# A nanobody against an Rx N-terminal domain-containing protein from Trifolium

The target, an Rx N-terminal domain-containing protein from Trifolium, had this sequence: MNSPPRSTSTISSTKGPDSLPNVETLVESMKGMLREDLDNMLKTPWLVEHFLEIVEDLQSLATQLTPLQLGFLNQVKMVGNLLISDLPFIQSLDEASHKNINDLKRAHMIEAWTNIKAFARHL

The starting nanobody, numbered sequentially along its chain, was: EVQLVESGGGLVQAGGSLGLSCSASGLTSGILRMGWYRQAPGKQREFVARISFLDFTTYADTVKGRFTISRDNAKNTVYLQMNSLKPEDTAVYYCSSSDLNAEEYWGQGTLVTVSS

Computed backbone of the complex, before any changes:
């Protein structure tokens, strides 16, 4: 089977070396995202998508990261995984029926967000 | 090992409808994007549709208005509803996905044949 396509309209259209920002740009972009209020980010779909895109791009460049930057990537991936698994529950209008679980999921997200911000101070 | 399995392909008359599904298994990270591509005999594989984590959709111009992509994140499954099918839609349809590990996964494909 031939290799998957990598055209501009594909899932991976931003993955080529010519289309990816360098490590420094991605780290600064993520630091910029971290200045957003978490609640504002969570209720703004394009910010959530952008956060996830930066995480994916950093992972694509993982072999170019310093140990400190790799630690940063691991922290932002924790929030990324929580967004993928838990975002609907954190924002659910069905709060009354699942309140304890949703509150716990939100607390985990807040803790992970706080840990990234603390880590970022050392970059 | 991550596996994508397509189903729903078959023979259908022009003007008809067909639904494809693709289930992902063996995941080590959450799935970000899922999509569909197709390859007709003698042609390059082309993009059909893509759906993002928050259900933002993108379609090839040749299928807009006729095809609808959707996903069920709880089942790690993506669907492609194909309506108003034409003979030129005949192709092998491939499911794809990407994750936070920057890995891309592909299924083996399912054949769709649209007869006149």
């Amino acid at each position: 089977m031939n290799s998957p396509p990598r055209s501009t309209s594909t899932i991976s259209s931003t993955k080529g070396p010519d289309s990816l920002p360098n490590v420094e740009t991605l780290v600064e972009s993520m630091k910029g995202m971290l200045r957003e209020d978490l609640d504002n980010m969570l209720k703004t779909p394009w910010l959530v998508e952008h956060f996830l895109e930066i995480v994916e791009d950093l992972q694509s460049l993982a072999t170019q990261l310093t140990p400190l930057q790799l630690g940063f990537l691991n922290q932002v991936k924790m929030v990324g995984n929580l967004l993928i698994s838990d975002l609907p529950f954190i924002q659910s209008l069905d709060e009354a029926s699942h309140k304890n679980i949703n509150d716990l999921k939100r607390a985990h997200m807040i803790e992970a967000w706080t840990n990234i911000k603390a880590f970022a101070r050392h970059l | 090992e991550v596996q994508l399995v397509e189903s729903g392909g078959g023979l259908v008359q022009a003007g008809g409808s067909l639904g494809l599904s693709c289930s992902a298994s063996g995941l080590t990270s959450g799935i970000l994007r899922m999509g569909w591509y197709r390859q007709a005999p003698g042609k390059q594989r082309e993009f059909v549709a893509r759906i993002s984590f928050l259900d933002f959709t993108t379609y090839a111009d040749t299928v807009k208005g006729r095809f609808t992509i959707s996903r069920d994140n709880a089942k790690n499954t993506v669907y492609l509803q194909m309506n108003s099918l034409k003979p030129e839609d005949t192709a092998v349809y491939y499911c794809s996905s990407s994750d936070l590990n920057a890995e891309e996964y592909w299924g083996q494909g399912t054949l769709v044949t649209v007869s006149s």

Every effect reported here rests on a computer model's assessment of a predicted interface, so neither structures nor outcomes were measured.

## The CDR3 edge

The first design carried D99Y+A102R in the binder's CDR3, where Asp99 had grazed the target's Glu56 and Ala102 had rested against its Gln59 and Ser60. It underperformed the starting nanobody in silico by a wide margin, and no reliable pose emerged. Two much larger side chains may have crowded the helix, though either could have been responsible.

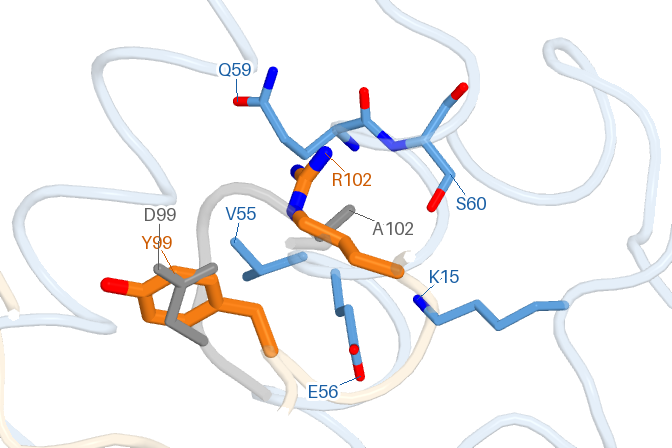
A102R and D99Y overlaid on the earlier pose near target Glu56, Gln59 and Ser60, with old side chains gray, new ones orange and target residues blue. The close-ups each come from a single predicted structure, whose polar contacts are dashed; the text goes by what most predictions agree on, which may be fewer bonds.

Next came S98M+E104Q. The binder's Ser98 had only brushed target Glu56, while Glu104 had a salt bridge to target Arg6 and a hydrogen bond to Ser12. Predicted binding was essentially unchanged, and the starting nanobody remained the working design. The pose shifted, Met98 stayed peripheral and Gln104 found no lasting partner, suggesting that these links to the target's N-terminal tail were dispensable.

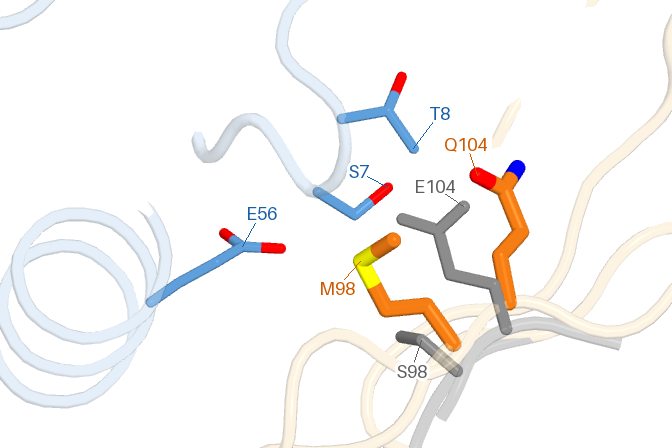
E104Q and S98M near target Ser7, Thr8 and Glu56, with the old binder overlaid on the new pose.

## The hydrophobic contacts of CDR2 and CDR3

L54F enlarged a CDR2 leucine that lay against target Pro45, Val48, Glu49 and Leu87, with its backbone hydrogen-bonded to Glu49. This design was predicted to bind worse. Phe54 reached the same residues, but the hydrogen bond disappeared, and the binder's Phe53 and Phe56 lost target Leu52 and Pro45, respectively. The ring probably pushed the loop out of place.

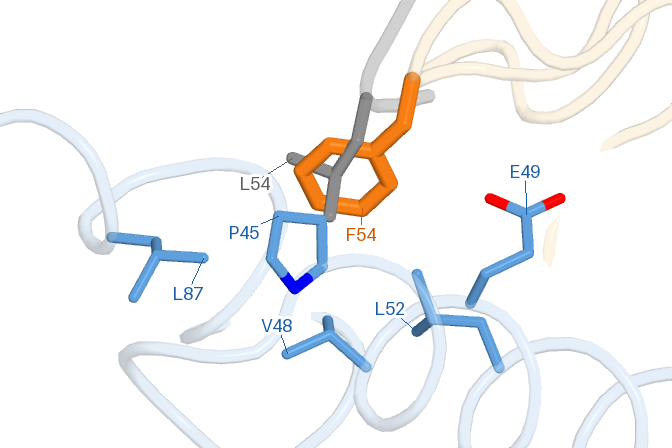
L54F beside target Pro45, Val48, Glu49, Leu52 and Leu87.

R33I+L100R+N101L+E104K replaced the binder's salt bridges from Arg33 to target Glu56 and from Glu104 to Arg6, along with Asn101's hydrogen bond to Lys77. It also removed Leu100, which nestled among target Val55, Gly80, Asn81 and Ile84. The design underperformed severely in silico and had no credible pose. With polar pairings removed and a charge placed on a largely nonpolar patch, no single cause could be identified.

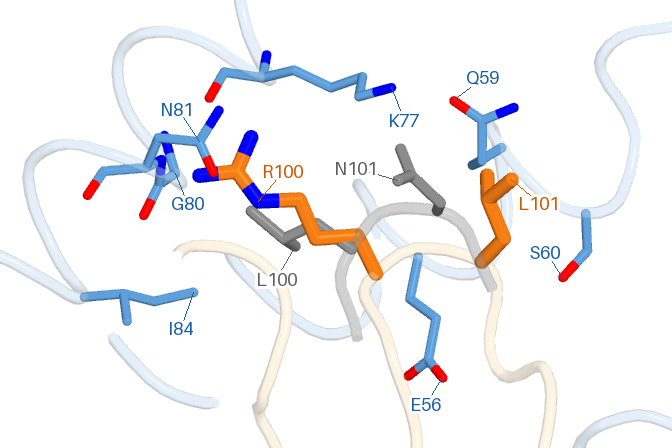
L100R and N101L overlaid on the earlier pose near target Lys77, Gly80, Asn81 and Ile84.

In F53Y+A102S, each position gained a hydroxyl. The binder's Phe53 had sat on target Leu52, Leu83 and Ile84, and Ala102 on Gln59 and Ser60. Predicted binding was far worse, with no dependable placement of the nanobody. Burying a hydroxyl without a partner is costly, which might have applied at either site.

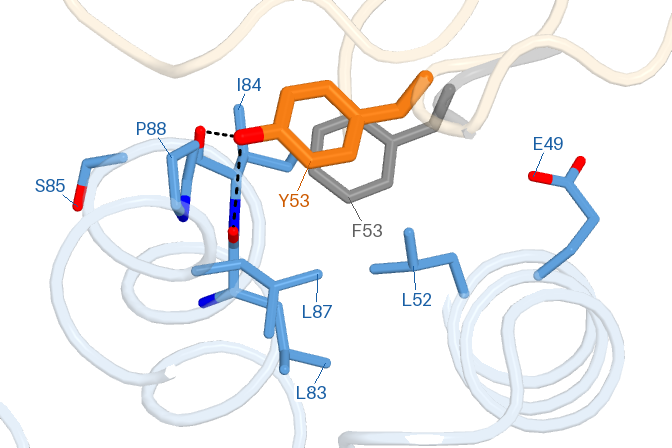
F53Y beside target Leu52, Leu83, Ile84 and Leu87.

L100K changed only the binder leucine that contacted target Val55, Gly80, Asn81 and Ile84. It greatly underperformed the working design in silico, again without a convincing pose. The likely reason was that lysine replaced a branched, nonpolar side chain with a charge that this patch could not accommodate.

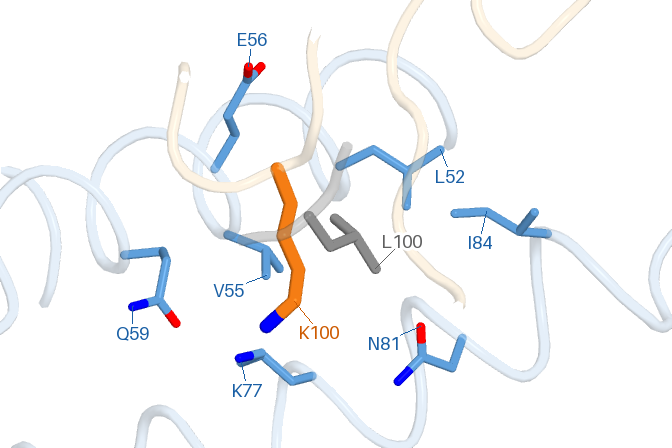
L100K overlaid on the earlier pose near target Val55, Asn81 and Ile84.

F53V took away the binder's ring on target Leu52, Leu83 and Ile84. This design outperformed the starting nanobody in silico and became the working design. Val53 touched target Ile84 and Leu87, and in the shifted pose the binder's Arg33 no longer sat close to the like charge of target Lys15. A smaller hydrophobic residue may have let the loop settle more comfortably, even though some packing was lost elsewhere.

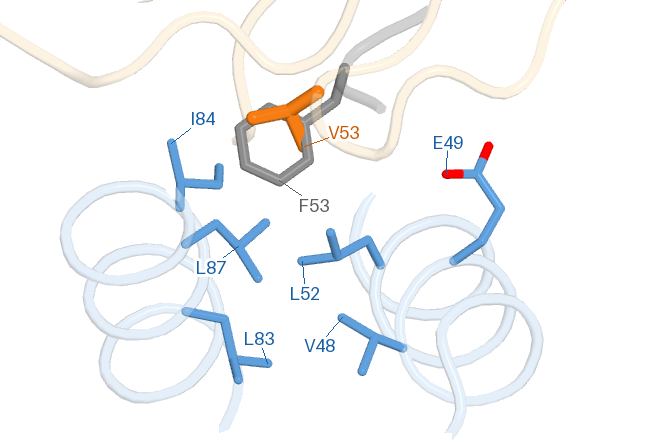
F53V near target Leu52, Leu83, Ile84 and Leu87.

The next design was L54R+F56Y+L100S+E103Q. The binder's Leu54 now touched target Val48, Glu49 and Leu87, Phe56 covered Pro45, Trp46 and Glu49, and Leu100 had added Leu52 to its neighbors; Glu103 had no stable partner. The combination was predicted to bind much worse and gave no trustworthy pose. Making both hydrophobic patches more polar at once probably left too little to anchor the nanobody.

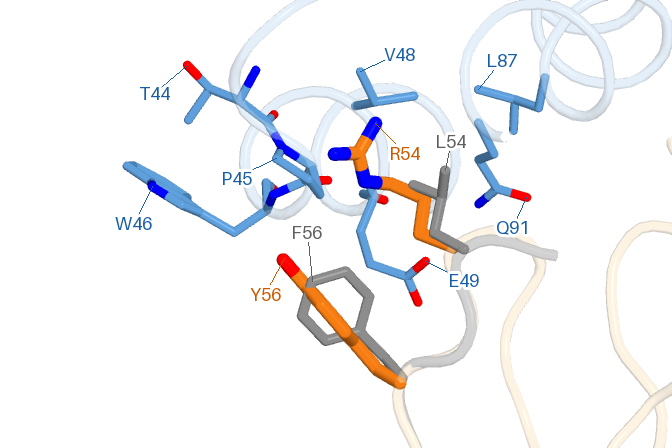
L54R and F56Y overlaid on the earlier pose near target Pro45, Trp46, Val48, Glu49 and Leu87.

## The charged contacts and their neighbors

L32T+R33M+E103Q+E104A altered CDR1, where Leu32 leaned on target Leu52, Glu56 and Ile84 and Arg33 paired with Glu56. Neither of the binder's two glutamates held a persistent contact at this stage. The design underperformed in silico. Thr32 hydrogen-bonded to target Glu56, but the other new residues made no consistent contact, and one hydrogen bond was plausibly poor compensation for the lost packing and salt bridge.

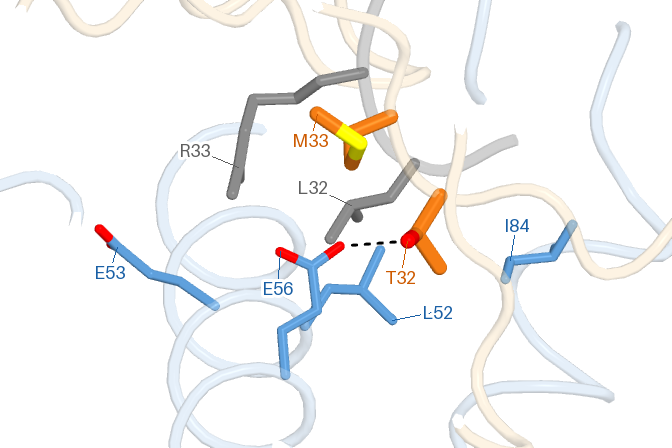
L32T and R33M near target Leu52, Glu53, Glu56 and Ile84.

L54V+F56I+D99T+N101D trimmed the binder's Leu54, on target Val48, Glu49 and Leu87, and Phe56, on Pro45, Trp46 and Glu49. In CDR3, Asp99 had no regular partner and Asn101 was hydrogen-bonded to target Lys77. Predicted binding was better, so all four mutations entered the working design. Val54 met target Pro45 and Val48, Ile56 kept the ring's partners, Thr99 skimmed Glu56, and Asp101 formed a salt bridge with Lys77. Compact packing and better charge matching could both have helped, but their shares could not be separated.

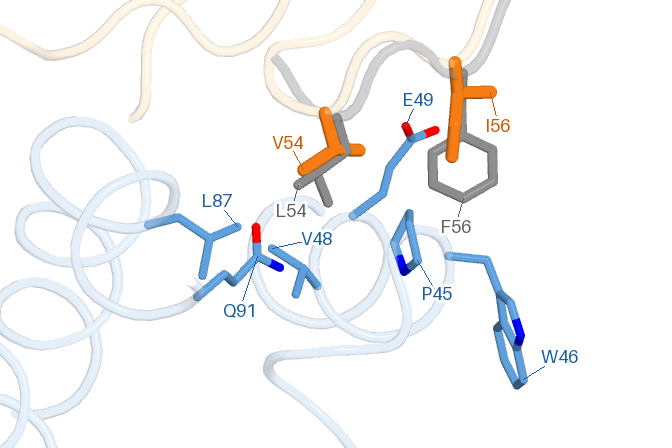
L54V and F56I beside target Pro45, Trp46, Val48 and Glu49.

R33G removed the binder side chain that formed the salt bridge with target Glu56. The design underperformed badly in silico, and Gly33 made no lasting contact. Losing the charge pair probably mattered, but since the earlier design containing Met33 had suffered less, glycine's flexibility or missing bulk may have added to the cost.

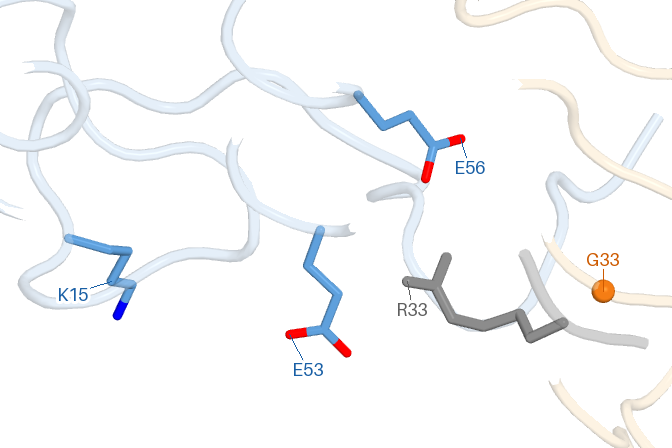
R33G near target Lys15, Glu53 and Glu56.

I31W+S52H+I56T+Y105I came next. The binder's Ile31 had just reached target Ile84, Ser52 was hydrogen-bonded to Glu49, Ile56 lay on Pro45, Trp46 and Glu49, and Tyr105 had no steady partner. This design was predicted to bind worse. His52 merely rested on target Glu49 and Thr56 took over the hydrogen bonding, while Trp31 and Ile105 added nothing. The loss of nonpolar cover over Pro45 and Trp46 was one plausible cause.

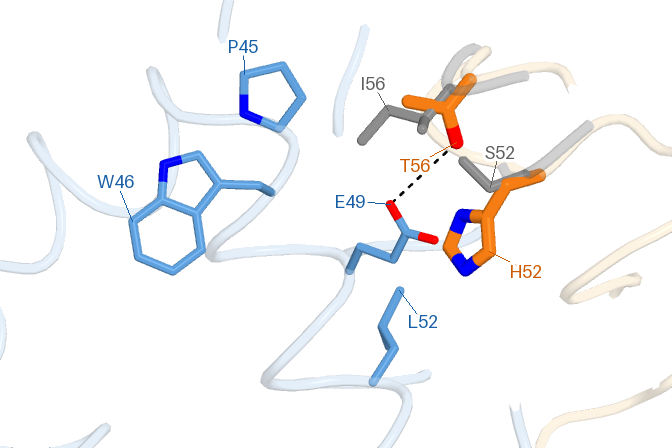
I56T and S52H beside target Pro45, Trp46 and Glu49.

D101Y exchanged the binder aspartate paired with target Lys77 for an aromatic residue. It underperformed the working design in silico by a long way. Tyr101 lay along target Lys77 and hydrogen-bonded to Asn81, and the binder's Arg33 gained a salt bridge to Glu49 as the pose moved. These contacts apparently could not replace a short, negatively charged partner for the lysine.

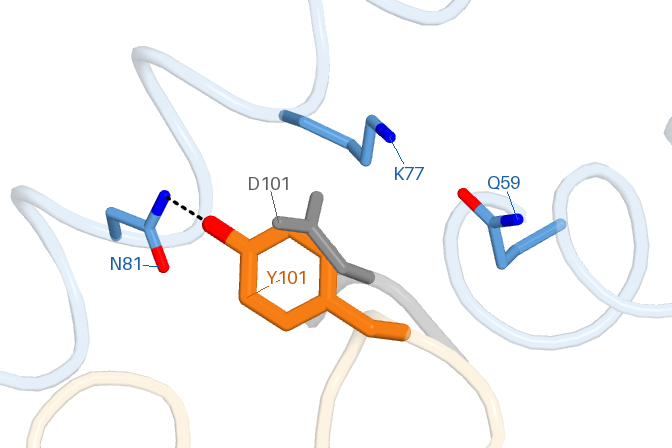
D101Y near target Gln59, Lys77 and Asn81.

E104L replaced a binder glutamate that by now only flicked against target Ser7 and Ser9. The design performed about the same in silico and was not kept. Leu104 found target Ile11, but the probably flexible tail seemed to offer little in return for either polar or hydrophobic contact.

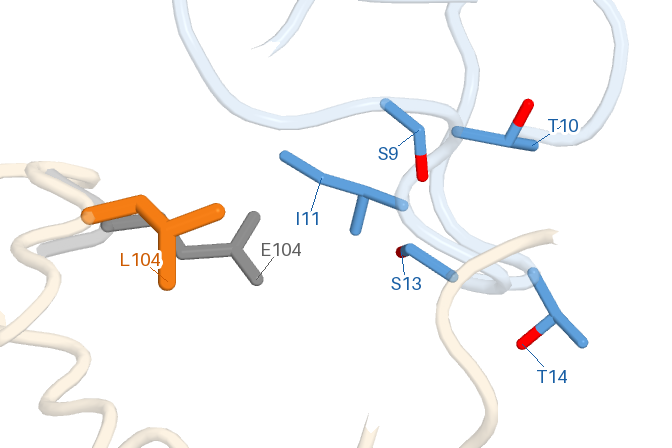
E104L beside target Ser9, Thr10 and Ile11.

M34R+V53F+D101N+E104T restored two starting residues, replacing the binder's Val53 on target Ile84 and Asp101 opposite Lys77. Met34 had no sustained target contact, and Glu104 skirted the tail. Predicted binding was far worse. Phe53 spread over target Leu52, Leu83, Ile84 and Leu87, Asn101 made a hydrogen bond in place of the salt bridge, and Thr104 grazed Arg6. The reversions may have undone earlier gains, while Arg34, which did not engage the target, could have disturbed a position that usually faces the nanobody's core.

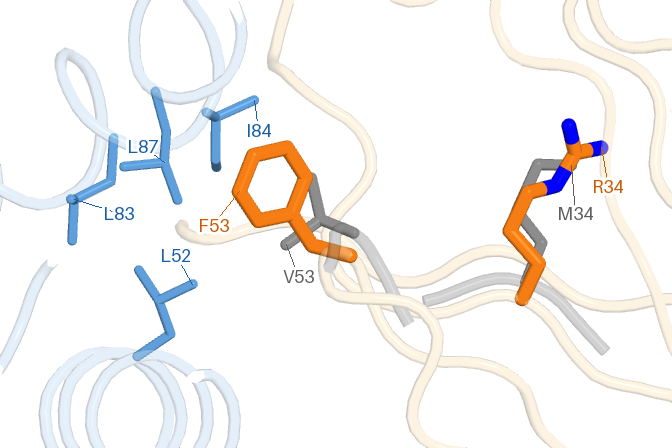
V53F and M34R, with target Leu52, Leu83, Ile84 and Leu87.

## The central helical face and its margins

L32I+S98N changed the binder's Leu32, against target Leu52, Glu56 and Ile84, and Ser98, at the fringe of Glu56. It outperformed the working design in silico and took its place. Both new residues kept their predecessors' partners, while the binder's Ser52 gained packing against target Glu49 in a shifted pose. The contacts did not clearly explain the gain or assign it to either mutation.

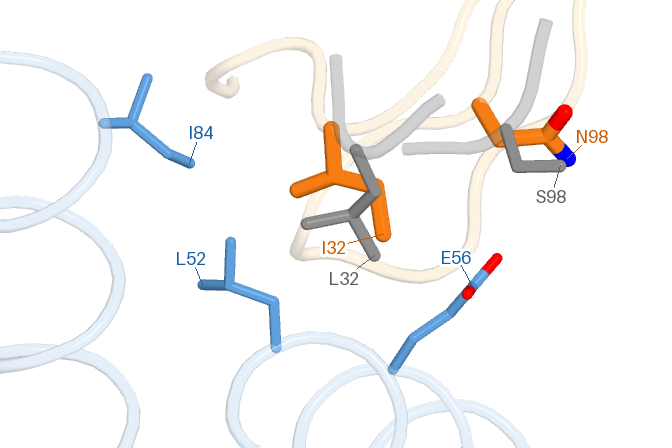
L32I and S98N near target Leu52, Glu56 and Ile84.

I31T+T99V+L100I+A102I put a beta-branched residue at each changed position. The binder's Ile31 and Thr99 had lightly touched target Ile84 and Glu56, respectively, Leu100 occupied its patch around Gly80, and Ala102 faced Gln59 and Ser60. The design was predicted to bind far worse. Ile102 kept those partners and Thr31 stayed marginal, but Val99 lost contact, and both Ile100 and Ile32 let go of target Ile84. Shape therefore seemed to matter as well as hydrophobicity, although no mutation was isolated.

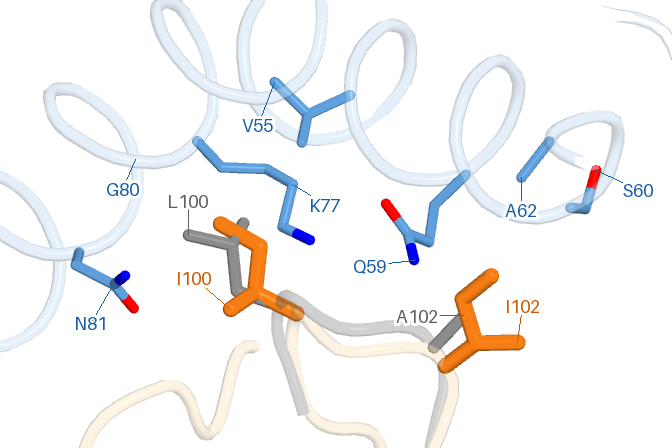
L100I and A102I near target Val55, Gln59, Ser60, Gly80 and Asn81.

T58I changed a CDR2 threonine that had no consistent target contact. Predicted binding held about level, and the mutation was not carried forward. Ile58 reached target Pro5 and the binder's Arg50 gained a salt bridge to Glu49, but these additions brought no evident net benefit.

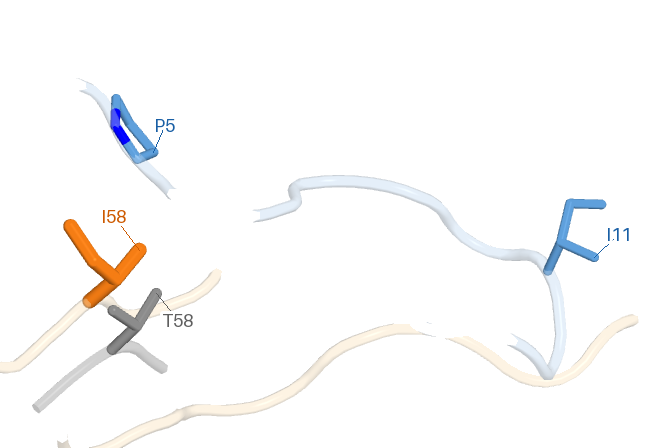
T58I near target Pro5 and Ile11.

## The interface as a whole

The best design carried L32I+F53V+L54V+F56I+S98N+D99T+N101D. It was predicted to bind far better than the starting nanobody, with a confidently modelled interface.

Its sequence was: EVQLVESGGGLVQAGGSLGLSCSASGLTSGIIRMGWYRQAPGKQREFVARISVVDITTYADTVKGRFTISRDNAKNTVYLQMNSLKPEDTAVYYCSSNTLDAEEYWGQGTLVTVSS

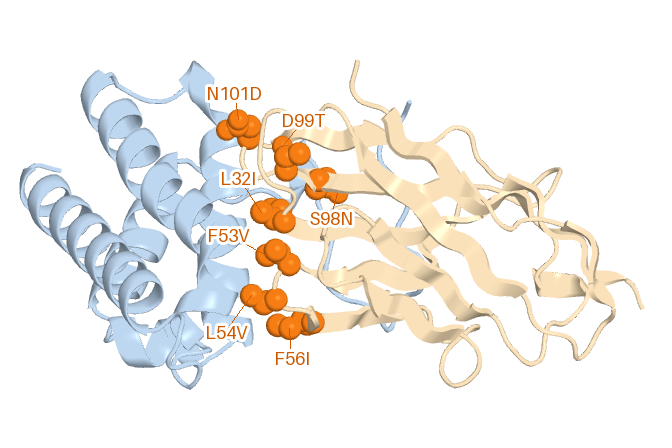
The whole final complex, with the target pale blue, the binder pale orange and side chains that differ from the start as orange spheres.

The predictions favored nonpolar side chains of modest size on the target's helices. The binder's Leu100 fitted among target Val55, Gly80, Asn81 and Ile84, and Ile32 bridged Leu52, Glu56 and Ile84. Val54 and Ile56 together covered target Pro45, Trp46, Val48 and Glu49. Valine was preferred to phenylalanine at binder position 53, even though it was not among the main final contacts. The small Ala102 sat against target Gln59 and Ser60, although its replacements were never tested alone.

Around this packing, the predictions favored complementary polar partners: binder Arg33 for target Glu56, Asp101 for Lys77, and Ser52 hydrogen-bonded to Glu49. They argued against a positive charge at binder position 100, aromatic bulk at 53, 54 or 101, and glycine at 33. The framework's Tyr37, Arg45 and Trp106 touched the target's N-terminal tail but were never varied, and new tail contacts from positions 58 and 104 made little difference. Predicted binding to this target depended more on a close fit to the helices and well-placed charges than on adding contacts.